Interviewer: The surface in question is a glycine-bearing loop on a small enzyme, along with the start of the helix after it, a neighbouring strand and a nearby tyrosine. The target is an acylphosphatase from an unclassified member of the Spirochaetota, and the binder is a 65-residue minibinder.
Target: MARRLILHGRVQGVCCRQYCSTYARNMGLSGAATNLYDGTVEVLLDTDDGIAIERYISALESNPRRVQFYGMIESIDSVDYTGAVRGDYRF
Starting binder: QRSFAENRRIARREIVAVLRRHLRAGEPERAVASARRVVARFGISPRGSANQLIDDALDEFAARQ

The predicted pose of the binder on its target:
Amino acid sequence: MARRLILHGRVQGVCCRQYCSTYARNMGLSGAATNLYDGTVEVLLDTDDGIAIERYISALESNPRRVQFYGMIESIDSVDYTGAVRGDYRF
Amino acid sequence: QRSFAENRRIARREIVAVLRRHLRAGEPERAVASARRVVARFGISPRGSANQLIDDALDEFAARQ
């Protein structure tokens, strides 16, 4: 069981996939980030640990480690995901 | 008049050129701003290949820092 996040905002062309990867690796989470054609970024997390997922979302929103990111995440949608964990930017 | 496909090809070449210039100078914020100006100048959607080019270049730059 995995989690699907959809990041809205100025999230493409701003190093967002690498930003997502940095926090995931810092927290020991595997997954992938993908630029979707609708202008959003999809993050698939290969975990069902709800506490870890909420910590990850909070970290993306607050950027406590000041990771390089040239955009702005305005909102994050979250749903359970049962498919393969694949994407442009694997971590 | 140039076709949409040709216009996109020219825009992508210019995006790569401005990204290379500013990232070699260690100026990622300028690289992003300049690439976005190319997108706007050509009146194309950045969704798909333009955003992919920008993000791939930024990811590579970040990995070398």
């Amino acid at each position: 069981m995995a989690r699907r996040l959809i990041l809205h905002g100025r999230v493409q062309g701003v190093c967002c996939r690498q930003y997502c990867s940095t926090y995931a690796r810092n927290m020991g989470l595997s997954g992938a980030a993908t630029n979707l054609y609708d202008g959003t970024v999809e993050v698939l997390l290969d975990t069902d640990d709800g506490i870890a997922i909420e910590r990850y979302i909070s970290a993306l929103e607050s950027n406590p480690r000041r990771v390089q990111f040239y955009g702005m995440i305005e909102s994050i949608d979250s749903v359970d995901y049962t498919g393969a964990v694949r994407g442009d930017y694997r971590f | 008049q140039r076709s949409f496909a040709e216009n996109r090809r020219i825009a992508r070449r210019e995006i790569v050129a401005v990204l290379r210039r500013h990232l070699r100078a260690g100026e990622p914020e300028r690289a992003v701003a300049s690439a976005r100006r190319v997108v706007a100048r050509f009146g194309i959607s950045p969704r798909g290949s333009a955003n992919q080019l920008i993000d791939d270049a930024l990811d590579e730059f970040a990995a070398r820092q």
How does the binder sit there?

Designer: Mostly through its third helix. Asp55 hydrogen-bonds to the backbone of target Gly13, Val14 and Cys15, while Asp56 and Asp59 form salt bridges with target Arg17. The second helix leans on target Tyr70. Everything here, structures and verdicts on binding alike, is computed; nothing has been measured.

Interviewer: The first round makes one change, Q52N. Binder Gln52 hydrogen-bonds to target Asn35 and Asp88. Will the target be bound less tightly after it?

Designer: Yes, far less tightly, by prediction, so the starting design remains the parent sequence. Asn52 keeps Asn35 but loses Asp88, and Arg47 lets go of target Asp38. The shorter side chain probably reaches less far.

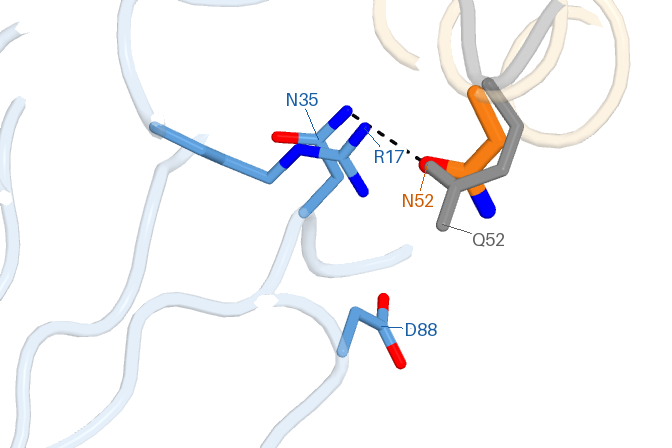
Q52N, with the old side chain in gray, the new one in orange and target residues Arg17, Asn35 and Asp88 in blue. These views use one predicted model apiece and draw its polar contacts as dashes; the discussion ignores those that don't recur across predictions.

Interviewer: Next is G48L. Gly48, also on the third helix, only grazes target Tyr37. Is the change an upgrade over the parent sequence for binding?

Designer: Yes, a plain upgrade in the predictions, and Leu48 is carried forward. It covers target Asn35, Leu36 and Tyr37, although Arg47 loses its contacts with Asp38. The likely benefit is a greasy side chain where there was none.

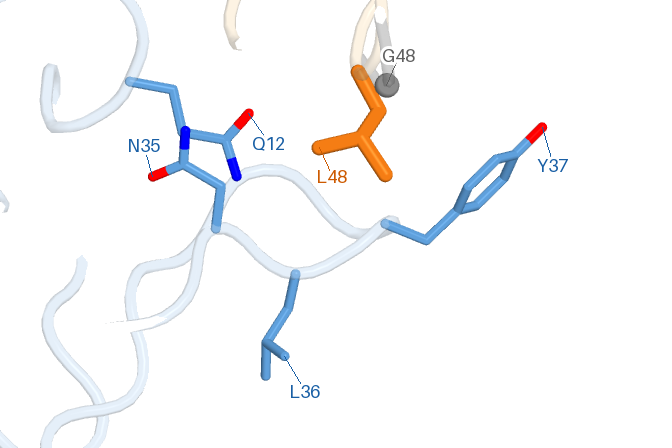
G48L beside target residues Gln12, Asn35, Leu36 and Tyr37.

Interviewer: This round pairs L48M with L58F. Leu48 has the contacts you just gave, and Leu58 rests against target Val14, Cys15 and Tyr70. What's the likely effect?

Designer: Likely a loss in binding, a plain one, so both leucines stay. Met48 keeps its neighbours, but Phe58 loses Val14, and Asn51 loses its hydrogen bond to target Gln12. New hydrogen bonds to Arg17 and Gln18 don't appear to compensate. The bulkier ring may fit poorly, though the pair can't be separated.

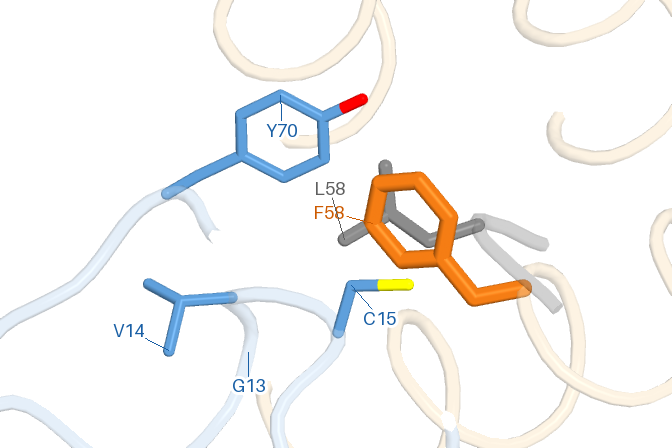
L58F, from the L48M/L58F pair, near target residues Gly13, Val14, Cys15 and Tyr70.

Interviewer: Now V32P, on the second helix, where Val32 packs against target Tyr70. Is the target bound less tightly?

Designer: Yes, much less tightly, according to the predictions, and Val32 stays. Pro32 still meets Tyr70, but Pro28 loses it. Proline tends to disturb a helix, which is a plausible cause.

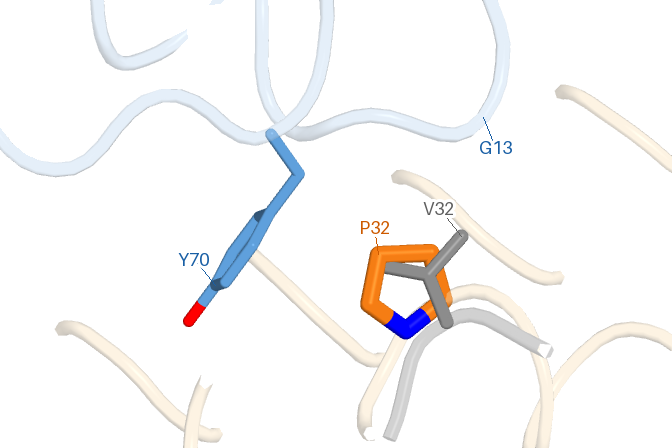
V32P near target residues Gly13 and Tyr70.

Interviewer: Next, N51L/L58V. Asn51 hydrogen-bonds to target Gln12 and also touches Gly13; Leu58 sits on Val14, Cys15 and Tyr70. An upgrade?

Designer: No, it's predicted to be a large downgrade, and the parent sequence stands. The modelled complex is too uncertain to give new contacts. Losing a polar group at 51 and some bulk at 58 could each hurt; the round doesn't say which does.

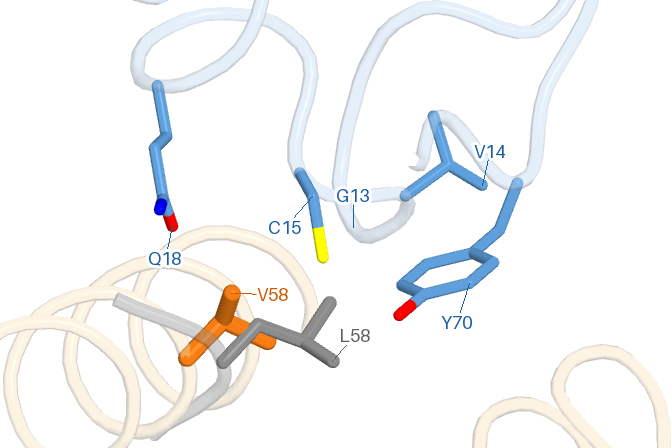
L58V, from the N51L/L58V pair, near target residues Gly13, Val14, Cys15, Gln18 and Tyr70.

Interviewer: Then N51D by itself, at that same contact with Gln12 and Gly13. The likely effect?

Designer: Likely a large loss in binding, so Asn51 stays. Again there is no trustworthy placement to read contacts from. Since size hardly changes, the added negative charge is the natural suspect.

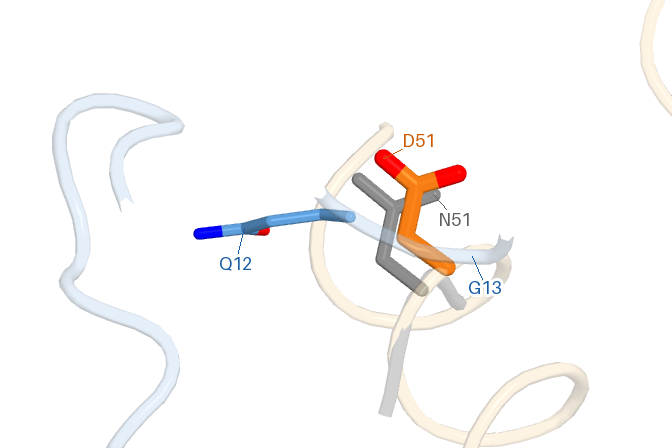
N51D beside target residues Gln12 and Gly13.

Interviewer: The following round joins V32L and A62H. Val32 packs on Tyr70, and Ala62, near the end of the third helix, lightly touches target Gln18. Does the target end up bound less tightly?

Designer: No, more tightly, the predictions say, and by a plain margin. Leu32 and His62 both join the parent sequence. His62 packs on target Gln68 and Tyr70 and hydrogen-bonds to Tyr70, while Leu32 only brushes Gly13, Val14 and Tyr70. The histidine's aromatic, polar side chain may matter more, but the two were never split.

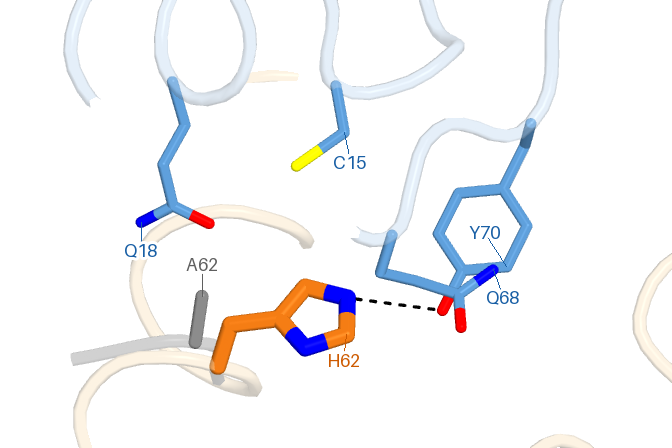
A62H, from the V32L/A62H pair, near target residues Cys15, Gln18, Gln68 and Tyr70.

Interviewer: Now L32Y with D56E. Leu32 has those light contacts, and Asp56 has its salt bridge with target Arg17. Is this an upgrade?

Designer: No, a large downgrade as modelled; neither change is kept. Tyr32 reaches Arg10 and Val14, and Glu29 pairs with Arg10, but Glu56 loses Arg17, and so does Asp59. Glutamate has the same charge as aspartate, so its extra length may be at fault, or the bulky tyrosine may be.

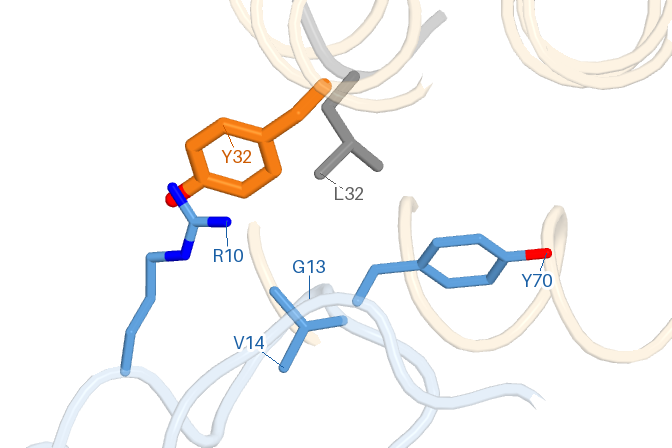
L32Y, from the L32Y/D56E pair, near target residues Arg10, Gly13, Val14 and Tyr70.

Interviewer: I54M/D55T comes next. Ile54 packs on target Gly13. Asp55 holds the loop backbone from Gly13 to Cys15 and hydrogen-bonds to Asn35. What effect is likely?

Designer: Likely a loss in binding, and a large one, so Ile54 and Asp55 remain. No reliable arrangement emerges for the new side chains. Threonine lacks aspartate's charge, which may weaken the hold on the loop, but the methionine could contribute.

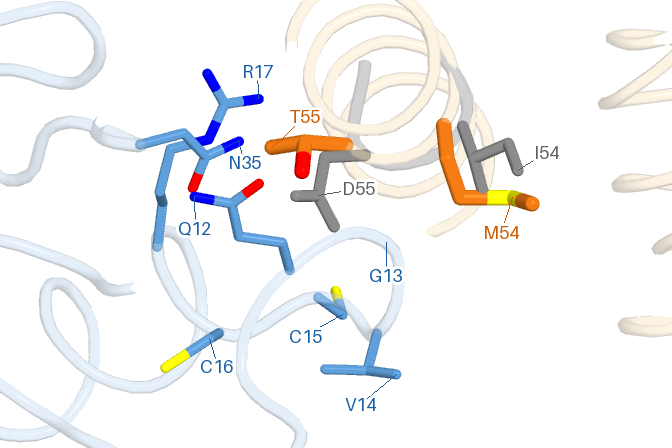
I54M/D55T laid onto the earlier design's pose, with target residues Gln12, Gly13, Val14, Cys15, Cys16, Arg17 and Asn35.

Interviewer: L23F is a single change on the first helix, where Leu23 packs on target Tyr70. Is binding weaker with it?

Designer: Yes, plainly weaker, in the predictions, and Leu23 stays. Phe23 still packs on Tyr70, but His62 loses Gln68. The larger ring may crowd that corner.

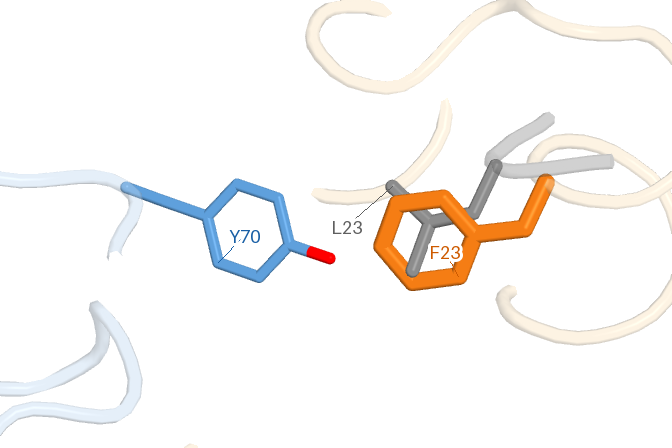
L23F beside target residue Tyr70.

Interviewer: Next, L58A/D59W. Leu58 covers Val14, Cys15 and Tyr70; Asp59 has a salt bridge with Arg17 and packs on target Tyr89. An upgrade over the parent sequence?

Designer: No, a large downgrade is predicted, and both originals stay. The new contacts can't be read with any confidence. Alanine gives up greasy bulk and tryptophan gives up the charge facing Arg17; either or both could be responsible.

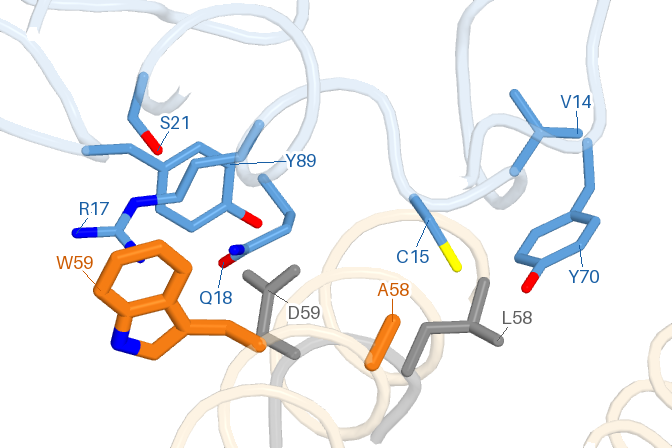
L58A/D59W near target residues Val14, Cys15, Arg17, Gln18, Ser21, Tyr70 and Tyr89.

Interviewer: Then I54V with D56N, so the Gly13 packing and the Arg17 salt bridge are both in play. The likely effect?

Designer: Likely a large loss in binding; the parent sequence is unchanged. Val54 still packs on Gly13, and Asn56 still hydrogen-bonds to Arg17, but without a salt bridge. The missing charge is the likelier reason, though the trimmed isoleucine isn't cleared.

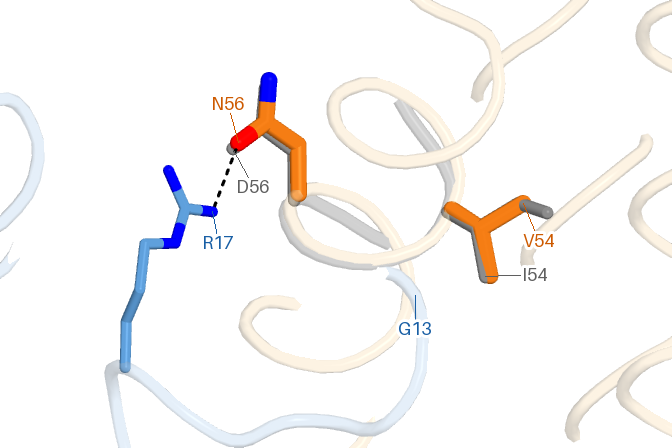
I54V/D56N beside target residues Gly13 and Arg17.

Interviewer: Q52N returns, now with R64Q. Gln52 hydrogen-bonds to Asn35 and Asp88, and Arg64 has no steady contact with the target. Is the target bound less tightly this time?

Designer: No, it's expected to be bound more tightly, by a plain margin, so Asn52 and Gln64 are carried forward. Yet Asn52 again keeps only Asn35, and Gln64 touches nothing steadily. The contacts don't explain the gain. Either the changed surroundings now suit Asn52, or R64Q helps indirectly.

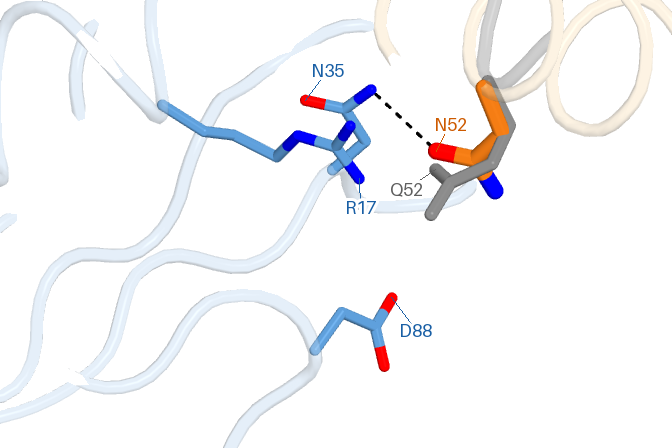
Q52N, from the Q52N/R64Q pair, beside target residues Arg17, Asn35 and Asp88.

Interviewer: D55N/D59E touches two acids at once: Asp55 on the loop backbone and Asn35, Asp59 on Arg17 and Tyr89. Is it an upgrade?

Designer: No, it's modelled as a large downgrade, and both aspartates stay. Asn55 keeps the backbone of Gly13 but drops Val14 and Cys15. Glu59 keeps its contacts, while Asp56 loses its salt bridge with Arg17. Losing the charge at 55 probably loosens the loop contact, though Glu59 may disturb Asp56.

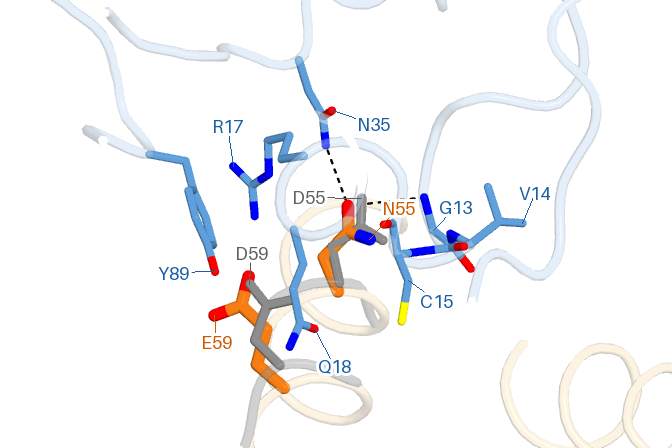
D55N/D59E near target residues Gly13, Val14, Cys15, Arg17, Gln18, Asn35 and Tyr89.

Interviewer: On the second helix, P28D/R36K. Pro28 packs on Tyr70, and Arg36 has no steady contact in the current parent sequence. What is likely?

Designer: Likely no real change in binding, so the parent sequence is kept. Asp28 still packs on Tyr70, and Lys36 is as idle as the arginine was. This edge appears tolerant.

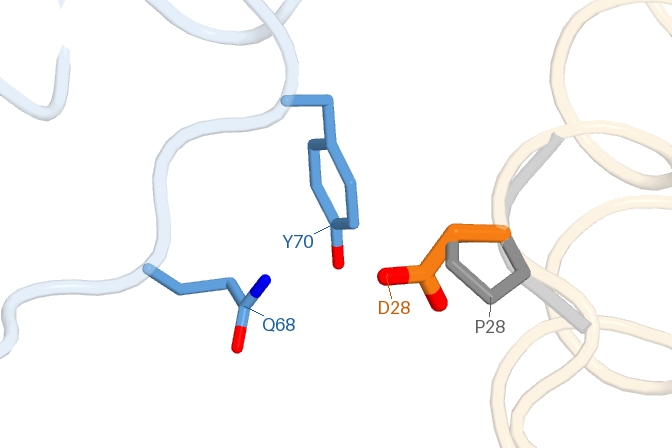
P28D, from the P28D/R36K pair, near target residues Gln68 and Tyr70.

Interviewer: Now I54H/H62E. Ile54 packs on Gly13; His62 packs on Gln68 and Tyr70 and hydrogen-bonds to Tyr70. Less tightly bound?

Designer: Yes, far less tightly, if the predictions hold, and Ile54 and His62 stay. The model doesn't settle on a dependable pose. A polar ring replaces a greasy side chain at 54, and an acid replaces an aromatic at 62; the blame can't be divided.

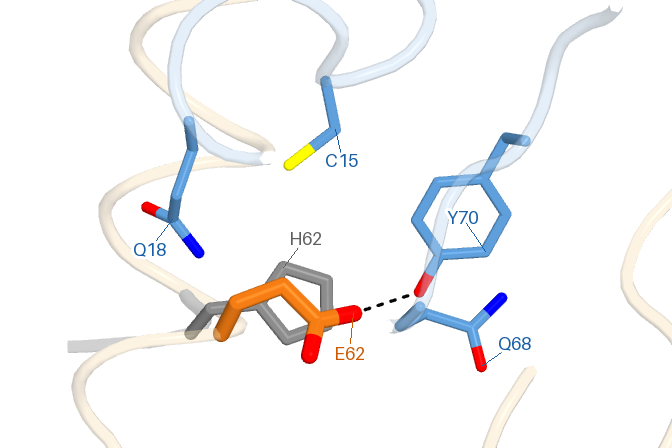
H62E, from the I54H/H62E pair, near target residues Cys15, Gln18, Gln68 and Tyr70.

Interviewer: And E29P/L32T? Glu29 has no steady contact, and Leu32 brushes Arg10, Gly13, Val14 and Tyr70. Is that an upgrade?

Designer: No, a large downgrade, by prediction, and neither change is kept. Thr32 brushes only Gly13 and Tyr70, and Pro29 touches nothing steadily. Proline may disturb the helix, and threonine is smaller and less greasy; the two effects are tangled.

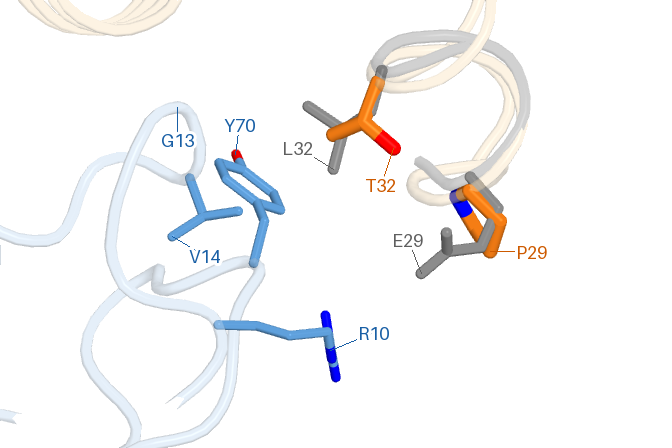
E29P/L32T near target residues Arg10, Gly13, Val14 and Tyr70.

Interviewer: So which design finishes best?

Designer: The one from the Q52N/R64Q round, which also carries G48L, V32L and A62H. It is predicted to bind far better than the start.
Final binder: QRSFAENRRIARREIVAVLRRHLRAGEPERALASARRVVARFGISPRLSANNLIDDALDEFHAQQ

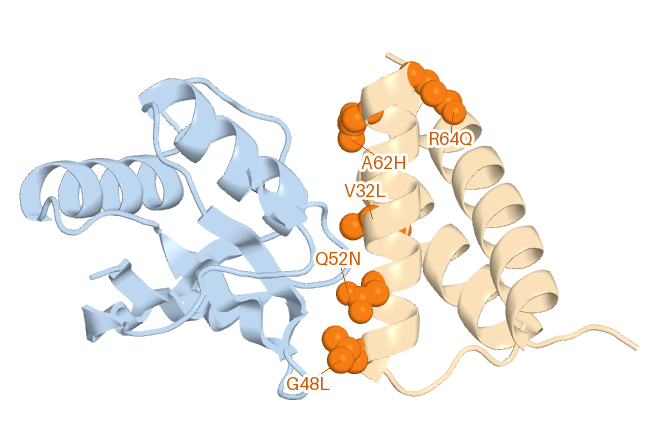
The whole final complex, with the target in pale blue, the binder in pale orange and the side chains that differ from the start as orange spheres.

Interviewer: What does this target want from a binder, then?

Designer: The predictions favor a third helix that combines acids with greasy side chains. Keep aspartate at 55 for the Gly13 to Cys15 loop, and at 56 and 59 for Arg17. Neutral replacements and glutamate both appear only in losing rounds there, though always alongside another change. Keep asparagine at 51 to meet Gln12; aspartate fails there even alone.

For greasy contacts, leucine at 48 is the clearest gain, since it was tested alone. Leucine at 58 and isoleucine at 54 look best left alone, though every test of them was paired. Around Tyr70, leucine at 23 is favored over phenylalanine, and histidine at 62 looks useful, with its credit shared with leucine at 32. Avoid proline at 32.

Position 52 calls for caution: asparagine lost alone in the starting design, then won later beside R64Q. A verdict on one change can depend on the sequence around it.